Minibinder variants against 5-formyltetrahydrofolate cyclo-ligase

The target is 5-formyltetrahydrofolate cyclo-ligase from Nocardiaceae.

Target sequence: MTPQTKAQWRQIALAARDAVSEHTRNTETAALITHIRSVIVDGSTVCAYVPTRTEPGSTDLLDAVAEIAQRVLLPITGEPGPLSWVEYSGADGLRPAKYGIREPVGPVLPPEALSDVECMLVPALAVDLRGTRLGRGAGFYDRTLGSVGPQTRLVAIVRDSELVEALPADDHDIPMGWALTPRGGLTQLKGD

Starting binder sequence: PNYLTEEELIAEFKKLGATEKNLKSPYMAFGLVILRSMNADDESLKPAMKAILAHVRKEEAKQ

The predicted pose of the binder on its target:
Amino acid sequence: MTPQTKAQWRQIALAARDAVSEHTRNTETAALITHIRSVIVDGSTVCAYVPTRTEPGSTDLLDAVAEIAQRVLLPITGEPGPLSWVEYSGADGLRPAKYGIREPVGPVLPPEALSDVECMLVPALAVDLRGTRLGRGAGFYDRTLGSVGPQTRLVAIVRDSELVEALPADDHDIPMGWALTPRGGLTQLKGD
Amino acid sequence: PNYLTEEELIAEFKKLGATEKNLKSPYMAFGLVILRSMNADDESLKPAMKAILAHVRKEEAKQ
Repeated sequence: MTPQTKAQWRQIALAARDAVSEHTRNTETAALITHIRSVIVDGSTVCAYVPTRTEPGSTDLLDAVAEIAQRVLLPITGEPGPLSWVEYSGADGLRPAKYGIREPVGPVLPPEALSDVECMLVPALAVDLRGTRLGRGAGFYDRTLGSVGPQTRLVAIVRDSELVEALPADDHDIPMGWALTPRGGLTQLKGD
Repeated sequence: PNYLTEEELIAEFKKLGATEKNLKSPYMAFGLVILRSMNADDESLKPAMKAILAHVRKEEAKQ
């Protein structure tokens, strides 16, 4: 698939996301919190992310994950390359960063910290039934996903309208195993 | 849950002033995929339609 087709889809998905009301965002967050209890393994280590204003979810979702998991790891950005990870210690431990993103404050964990991660919650603009993920295009998750263990469950969090039948795919893309959506809950993806 | 068909969405876009050129845009094609998956009574549906149409027009102006 061509890079231009992905870029066009990203632009439309972002435009649609920008139109989502605060009321809808709150409803989506409450629904995701309800579903997350069946997604997170008690006592596990989980990679998650801080949702932006336009993404589904909020720090309330992160707090719900943290009630079940032993550790929640959040990404920080730096030099080009895979993401670095810091443990989540509650919303008061987050600081503003570039592009409207909030990041955790604390020691940066070594790359080996990902070897024990049971589940990674992955942001996406869209995901399809084969597990193809459309990200924002910066490549941070693409470079990170190669470092997680083969047993790590990759769960894309998208809105219900963003779980689609098919997306353009590159043969090198690492597929998501599941999608989590506010109304549909957890859906296992076929993967190729 | 109740969903609008592509034909119903196109009719709604025409009420919003969408031209035939707008409706044939590849950006519109992707927008319709998203919109068909939204509940018809979702309060975000009309705002999303307006945002998508605005983006389509913006991209056509670059051509």

All structures and outcomes here are computed predictions, and none has been measured in an experiment.

Q: What does S37T, in the binder's third helix, do to the starting design?

A: S37T ranks worse, so the starting design remains the baseline. Binder Ser37 rests against target Ser161, whereas the threonine design cannot be placed on the target with confidence. Threonine keeps the hydroxyl but adds a methyl branch next to the backbone, which may fit poorly at this point in the helix.

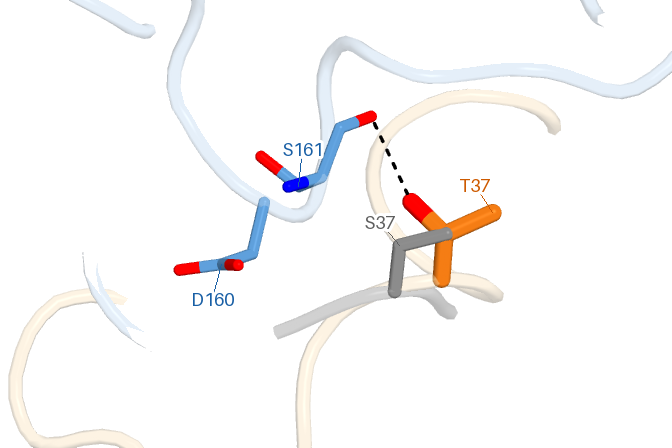
S37T is shown with the old side chain in gray, the new one in orange, and target Asp160 and Ser161 in blue. The close-ups each come from a single predicted structure, whose polar contacts are dashed; only those that persist from model to model count as bonds in the text.

Q: How does P1Y+S44I fare, changing the binder's first residue and its fourth helix?

A: This design is a far poorer predicted binder, and neither mutation is kept. Binder Pro1 has no consistent contact with the target, while Ser44 hydrogen bonds to target Thr24. An isoleucine side chain cannot make that bond, which is a plausible cause. However, the design has no reliable modelled placement, and the effects of its mutations cannot be separated.

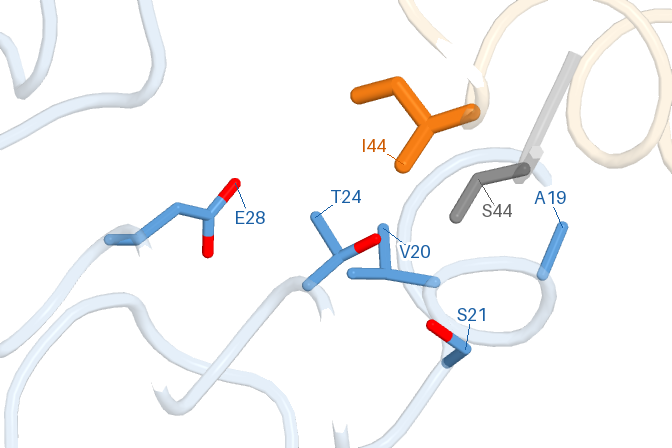
S44I is shown with target Ala19, Val20, Ser21, Thr24 and Glu28.

Q: What happens with V33F in the third helix?

A: V33F ranks far worse and is dropped. Binder Val33 packs against target Trp9 and Val164, and with phenylalanine there the model finds no convincing arrangement of the complex. Both side chains are hydrophobic, so the likely problem is a ring too large for the space that valine fills.

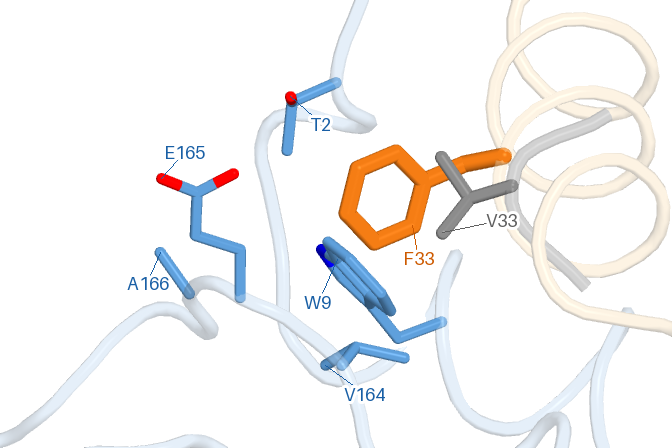
V33F is shown with target Thr2, Trp9, Val164, Glu165 and Ala166.

Q: How does A48V, in the fourth helix, compare with the baseline?

A: A48V ranks far better and becomes the baseline. Binder Ala48 only grazes target Ala16 and Ala19, but valine packs against them. These small target side chains leave room above their helix, and valine's extra methyl groups probably fill it, burying more nonpolar surface.

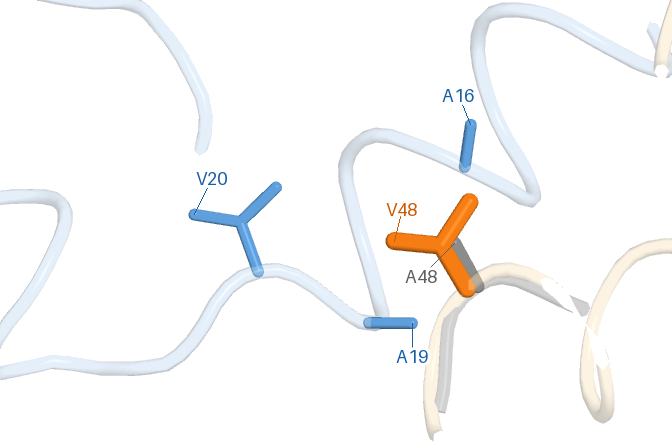
A48V is shown with target Ala16, Ala19 and Val20.

Q: With Val48 in place, what does S44T+E59Q do in the same helix?

A: The pair ranks worse and is set aside. Binder Ser44 hydrogen bonds to target Thr24 and the backbone of Ser21, while threonine simply leans on Thr24. Binder position 59 hardly reaches target Gln11 as either glutamate or glutamine. Elsewhere, binder Phe30 trades target Thr5 and Gln8 for Leu167, and binder Val33 loses its packing with target Trp9. The missing hydrogen bonds may explain the decline, though neither mutation is tested alone.

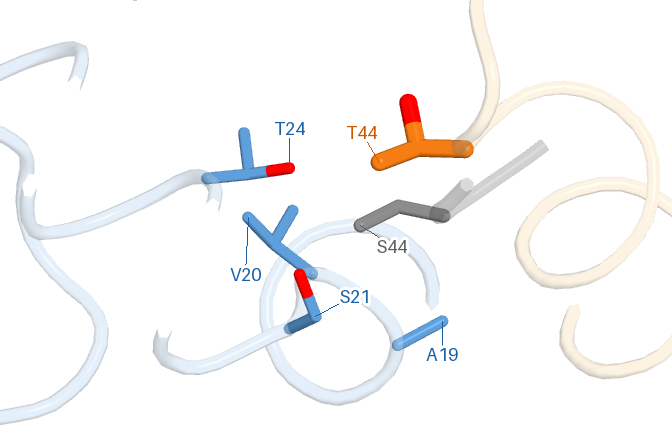
S44T is shown with target Ala19, Val20, Ser21 and Thr24.

Q: What is the effect of S37N in the third helix?

A: S37N gives a better predicted binder and joins A48V in the baseline. Asparagine sits against target Ser161, as serine does. Binder Phe30 moves from target Thr5 and Gln8 to Leu167, and binder Val33 loses target Trp9, but the same shifts occur in the poorer S44T+E59Q design. The contacts therefore do not explain the gain. Perhaps the longer amide suits this polar spot while avoiding threonine's branch beside the backbone.

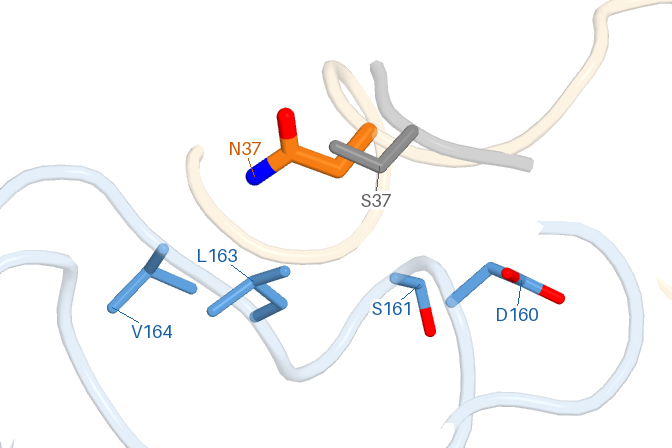
S37N is shown with target Asp160, Ser161, Leu163 and Val164.

Q: How does the design respond to P47A in the fourth helix?

A: It ranks about the same, and Pro47 stays. Proline and alanine each only brush target Ala19. Binder Glu43 gains a hydrogen bond to the backbone of target Thr24 without evident benefit. Position 47 seems peripheral, with no special need for proline's rigid ring.

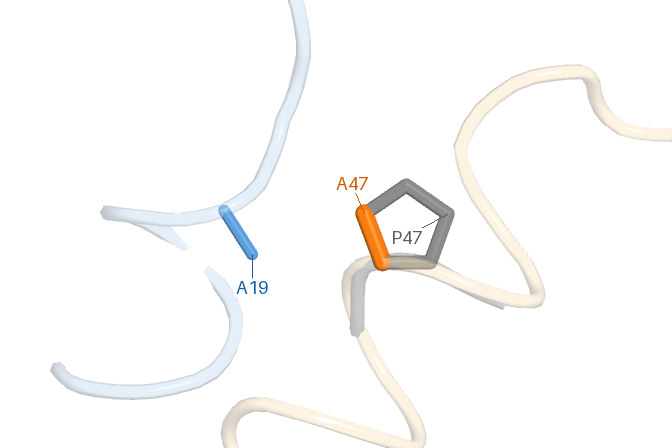
P47A is shown with target Ala19.

Q: What about M38R, in the loop after the third helix?

A: M38R ranks worse, leaving the baseline unchanged. Binder Met38 makes only glancing contact with target Ser161, while arginine brings a positive charge close to target Arg159. Repulsion between them probably outweighs the gains elsewhere, where binder Asn37 hydrogen bonds to the backbone of target Leu163 and binder Val48 regains packing with target Ala19.

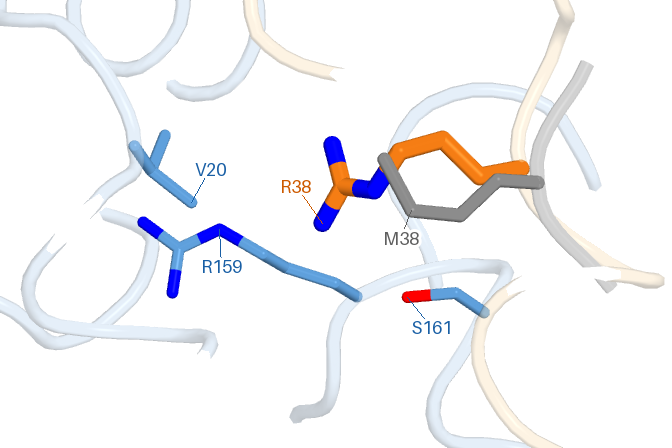
M38R is shown with target Val20, Arg159 and Ser161.

Q: Where does I34M, in the third helix, rank?

A: I34M is about level with the baseline and is not carried forward. Binder Ile34 lies against target Ala16 in this baseline, and methionine lies against Ala13 instead. Binder Asn37 also gains a hydrogen bond to the backbone of target Leu163. Exchanging one small hydrophobic partner for another appears to be an even trade.

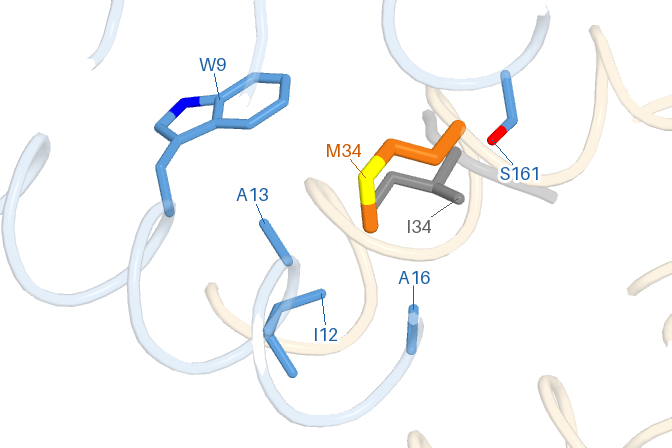
I34M is shown with target Trp9, Ile12, Ala13, Ala16 and Ser161.

Q: What does I52E do in the fourth helix?

A: The result is a far poorer predicted binder, so Ile52 stays. Both isoleucine and glutamate pack against target Ile12, but glutamate brings a charge to a hydrocarbon surface that probably cannot compensate it for lost water. Nearby, binder His55 gives up its hydrogen bond to target Gln11 and gains packing with Ala15, a shift that may add to the cost.

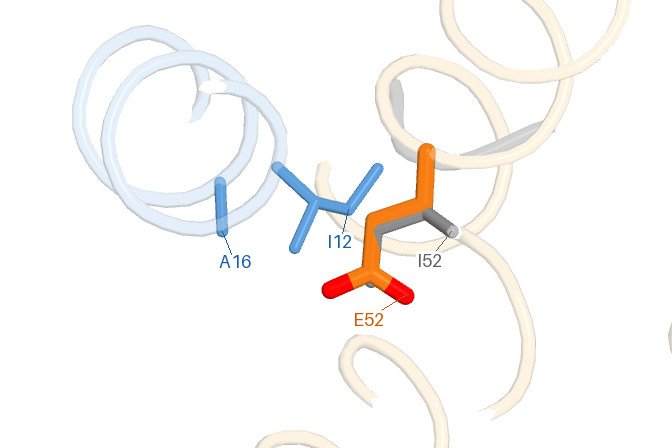
I52E is shown with target Ile12 and Ala16.

Q: How does E43H, in the loop before the fourth helix, fare?

A: The ranking hardly moves, and Glu43 is retained. Glutamate hydrogen bonds to target Ser21 and Thr24 and packs against His23, whereas histidine only skims Ser21 and His23. Meanwhile, binder Phe30 returns from target Leu167 to Thr5 and Gln8, and binder Val33 recovers target Trp9. Either that packing offsets the loss, or the loop's hydrogen bonds are worth little in competition with water.

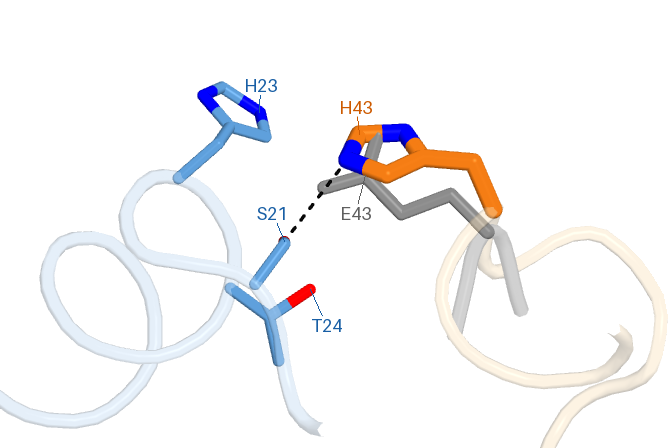
E43H is shown with target Ser21, His23 and Thr24.

Q: What follows from I52V in the fourth helix?

A: I52V ranks about the same, and the baseline keeps isoleucine. Valine is one carbon smaller but still packs against target Ile12. Taken with I52E, this suggests that nonpolar character matters more here than exact size.

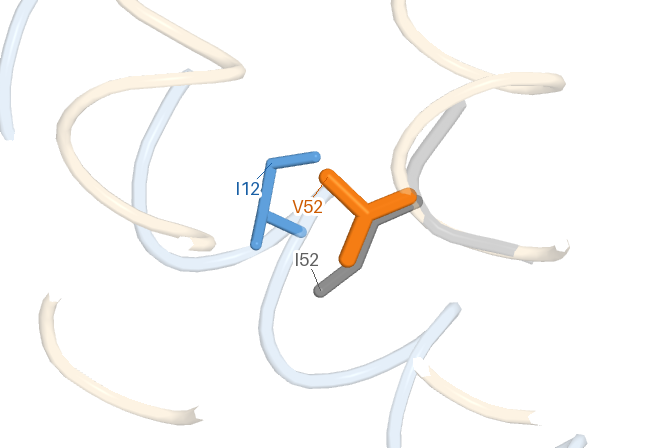
I52V is shown with target Ile12.

Q: How does F30I+S44D, spanning the third and fourth helices, compare?

A: F30I+S44D ranks better, and both mutations enter the baseline. Binder Phe30 packs against target Trp9, Ile12 and Leu167. Isoleucine keeps Trp9 and Ile12 but exchanges Leu167 for Gln4 and Gln8. Binder Asp44 preserves serine's hydrogen bonds to target Thr24 and the Ser21 backbone, and it also bonds to the Ser21 side chain and packs against Val20.

Elsewhere, binder Val33 and Ile34 gain packing with target Trp9, and binder Asn37 bonds to the backbone of target Leu163. The smaller residue at 30 may let the helix settle around Trp9, and a carboxylate at 44 is well suited to hydroxyl and backbone NH donors. Since the mutations arrive together, neither can be credited alone.

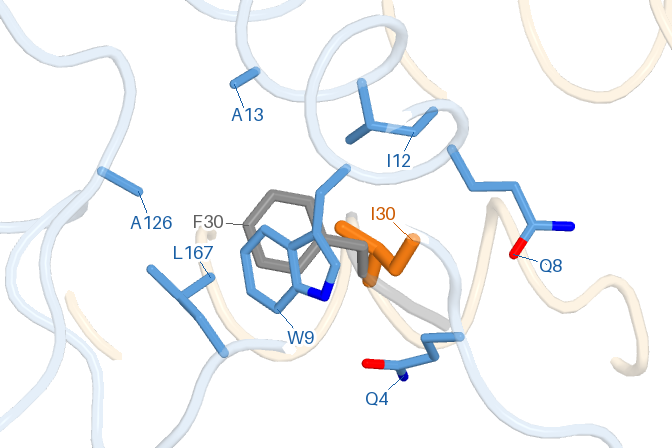
F30I is shown with target Gln4, Gln8, Trp9, Ile12, Ala13, Ala126 and Leu167.

Q: What happens with A29Q in the third helix?

A: A29Q is a comparable predicted binder and is not adopted. Alanine and glutamine both make only marginal contact with target Gln4, so the longer side chain seems to find no useful partner. A new hydrogen bond between binder Glu43 and target His23 brings no clear advantage.

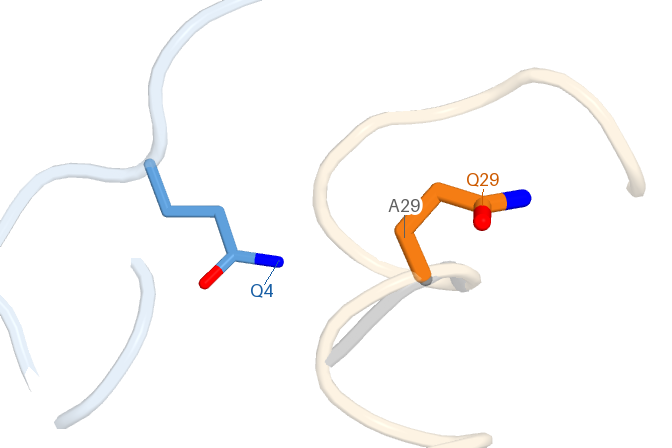
A29Q is shown with target Gln4.

Q: How does I34L, in the same helix, rank?

A: It ranks about even with the baseline, which keeps Ile34. Isoleucine now packs against target Trp9, and leucine reaches Ile12 as well. As with methionine, a hydrophobic side chain of similar size appears to serve equally well.

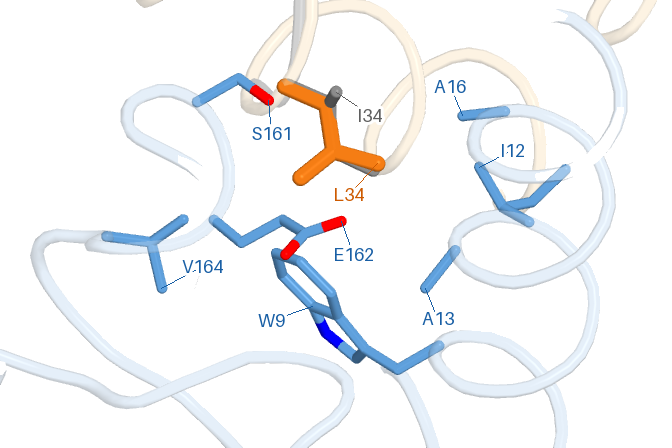
I34L is shown with target Trp9, Ile12, Ala13, Ala16, Ser161, Glu162 and Val164.

Q: Which design is best overall?

A: The design carrying F30I+S37N+S44D+A48V ranks far better than the start, and its interface is predicted with confidence.

Final binder sequence: PNYLTEEELIAEFKKLGATEKNLKSPYMAIGLVILRNMNADDEDLKPVMKAILAHVRKEEAKQ

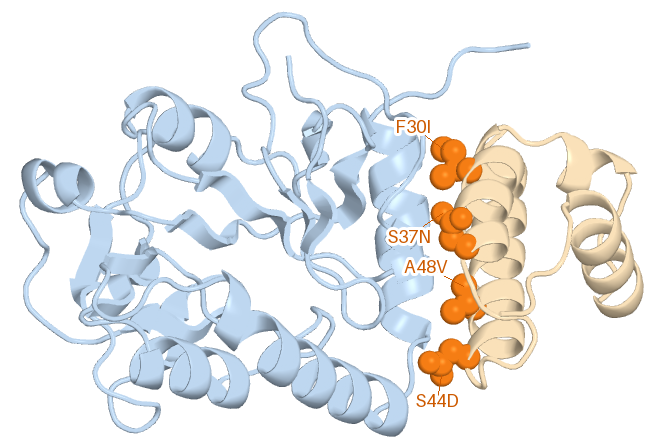
The whole final complex is shown with the target in pale blue, the binder in pale orange, and the side chains that differ from the start as orange spheres.

Q: What does this target want from a binder?

A: The predictions favor medium-sized aliphatic side chains along the target helix bearing Trp9, Ile12 and Ala16. Binder Ile30, Val33 and Ile34 gather around Trp9, Ile52 covers Ile12, and Val48, the clearest single gain, meets Ala16. Position 34 also accepts leucine or methionine, and position 52 accepts valine. Binder Tyr27 and His55 pack against target Ile12 and hydrogen bond to Gln11, while binder Pro26 rests on target Gln8, though no design varies these positions.

Beside that patch, the predictions favor polar side chains: binder Asn37 by target Ser161 and the Leu163 backbone, and a hydrogen-bond acceptor such as Asp44, tested only alongside Ile30, by target Ser21 and Thr24. Binder Glu43 bonds there too but appears replaceable. The predictions disfavor a bulky ring at binder position 33, a negative charge at 52, a positive charge at 38 near target Arg159, and threonine at 37. Isoleucine and threonine at 44 also look unfavorable, although that evidence comes only from paired mutations.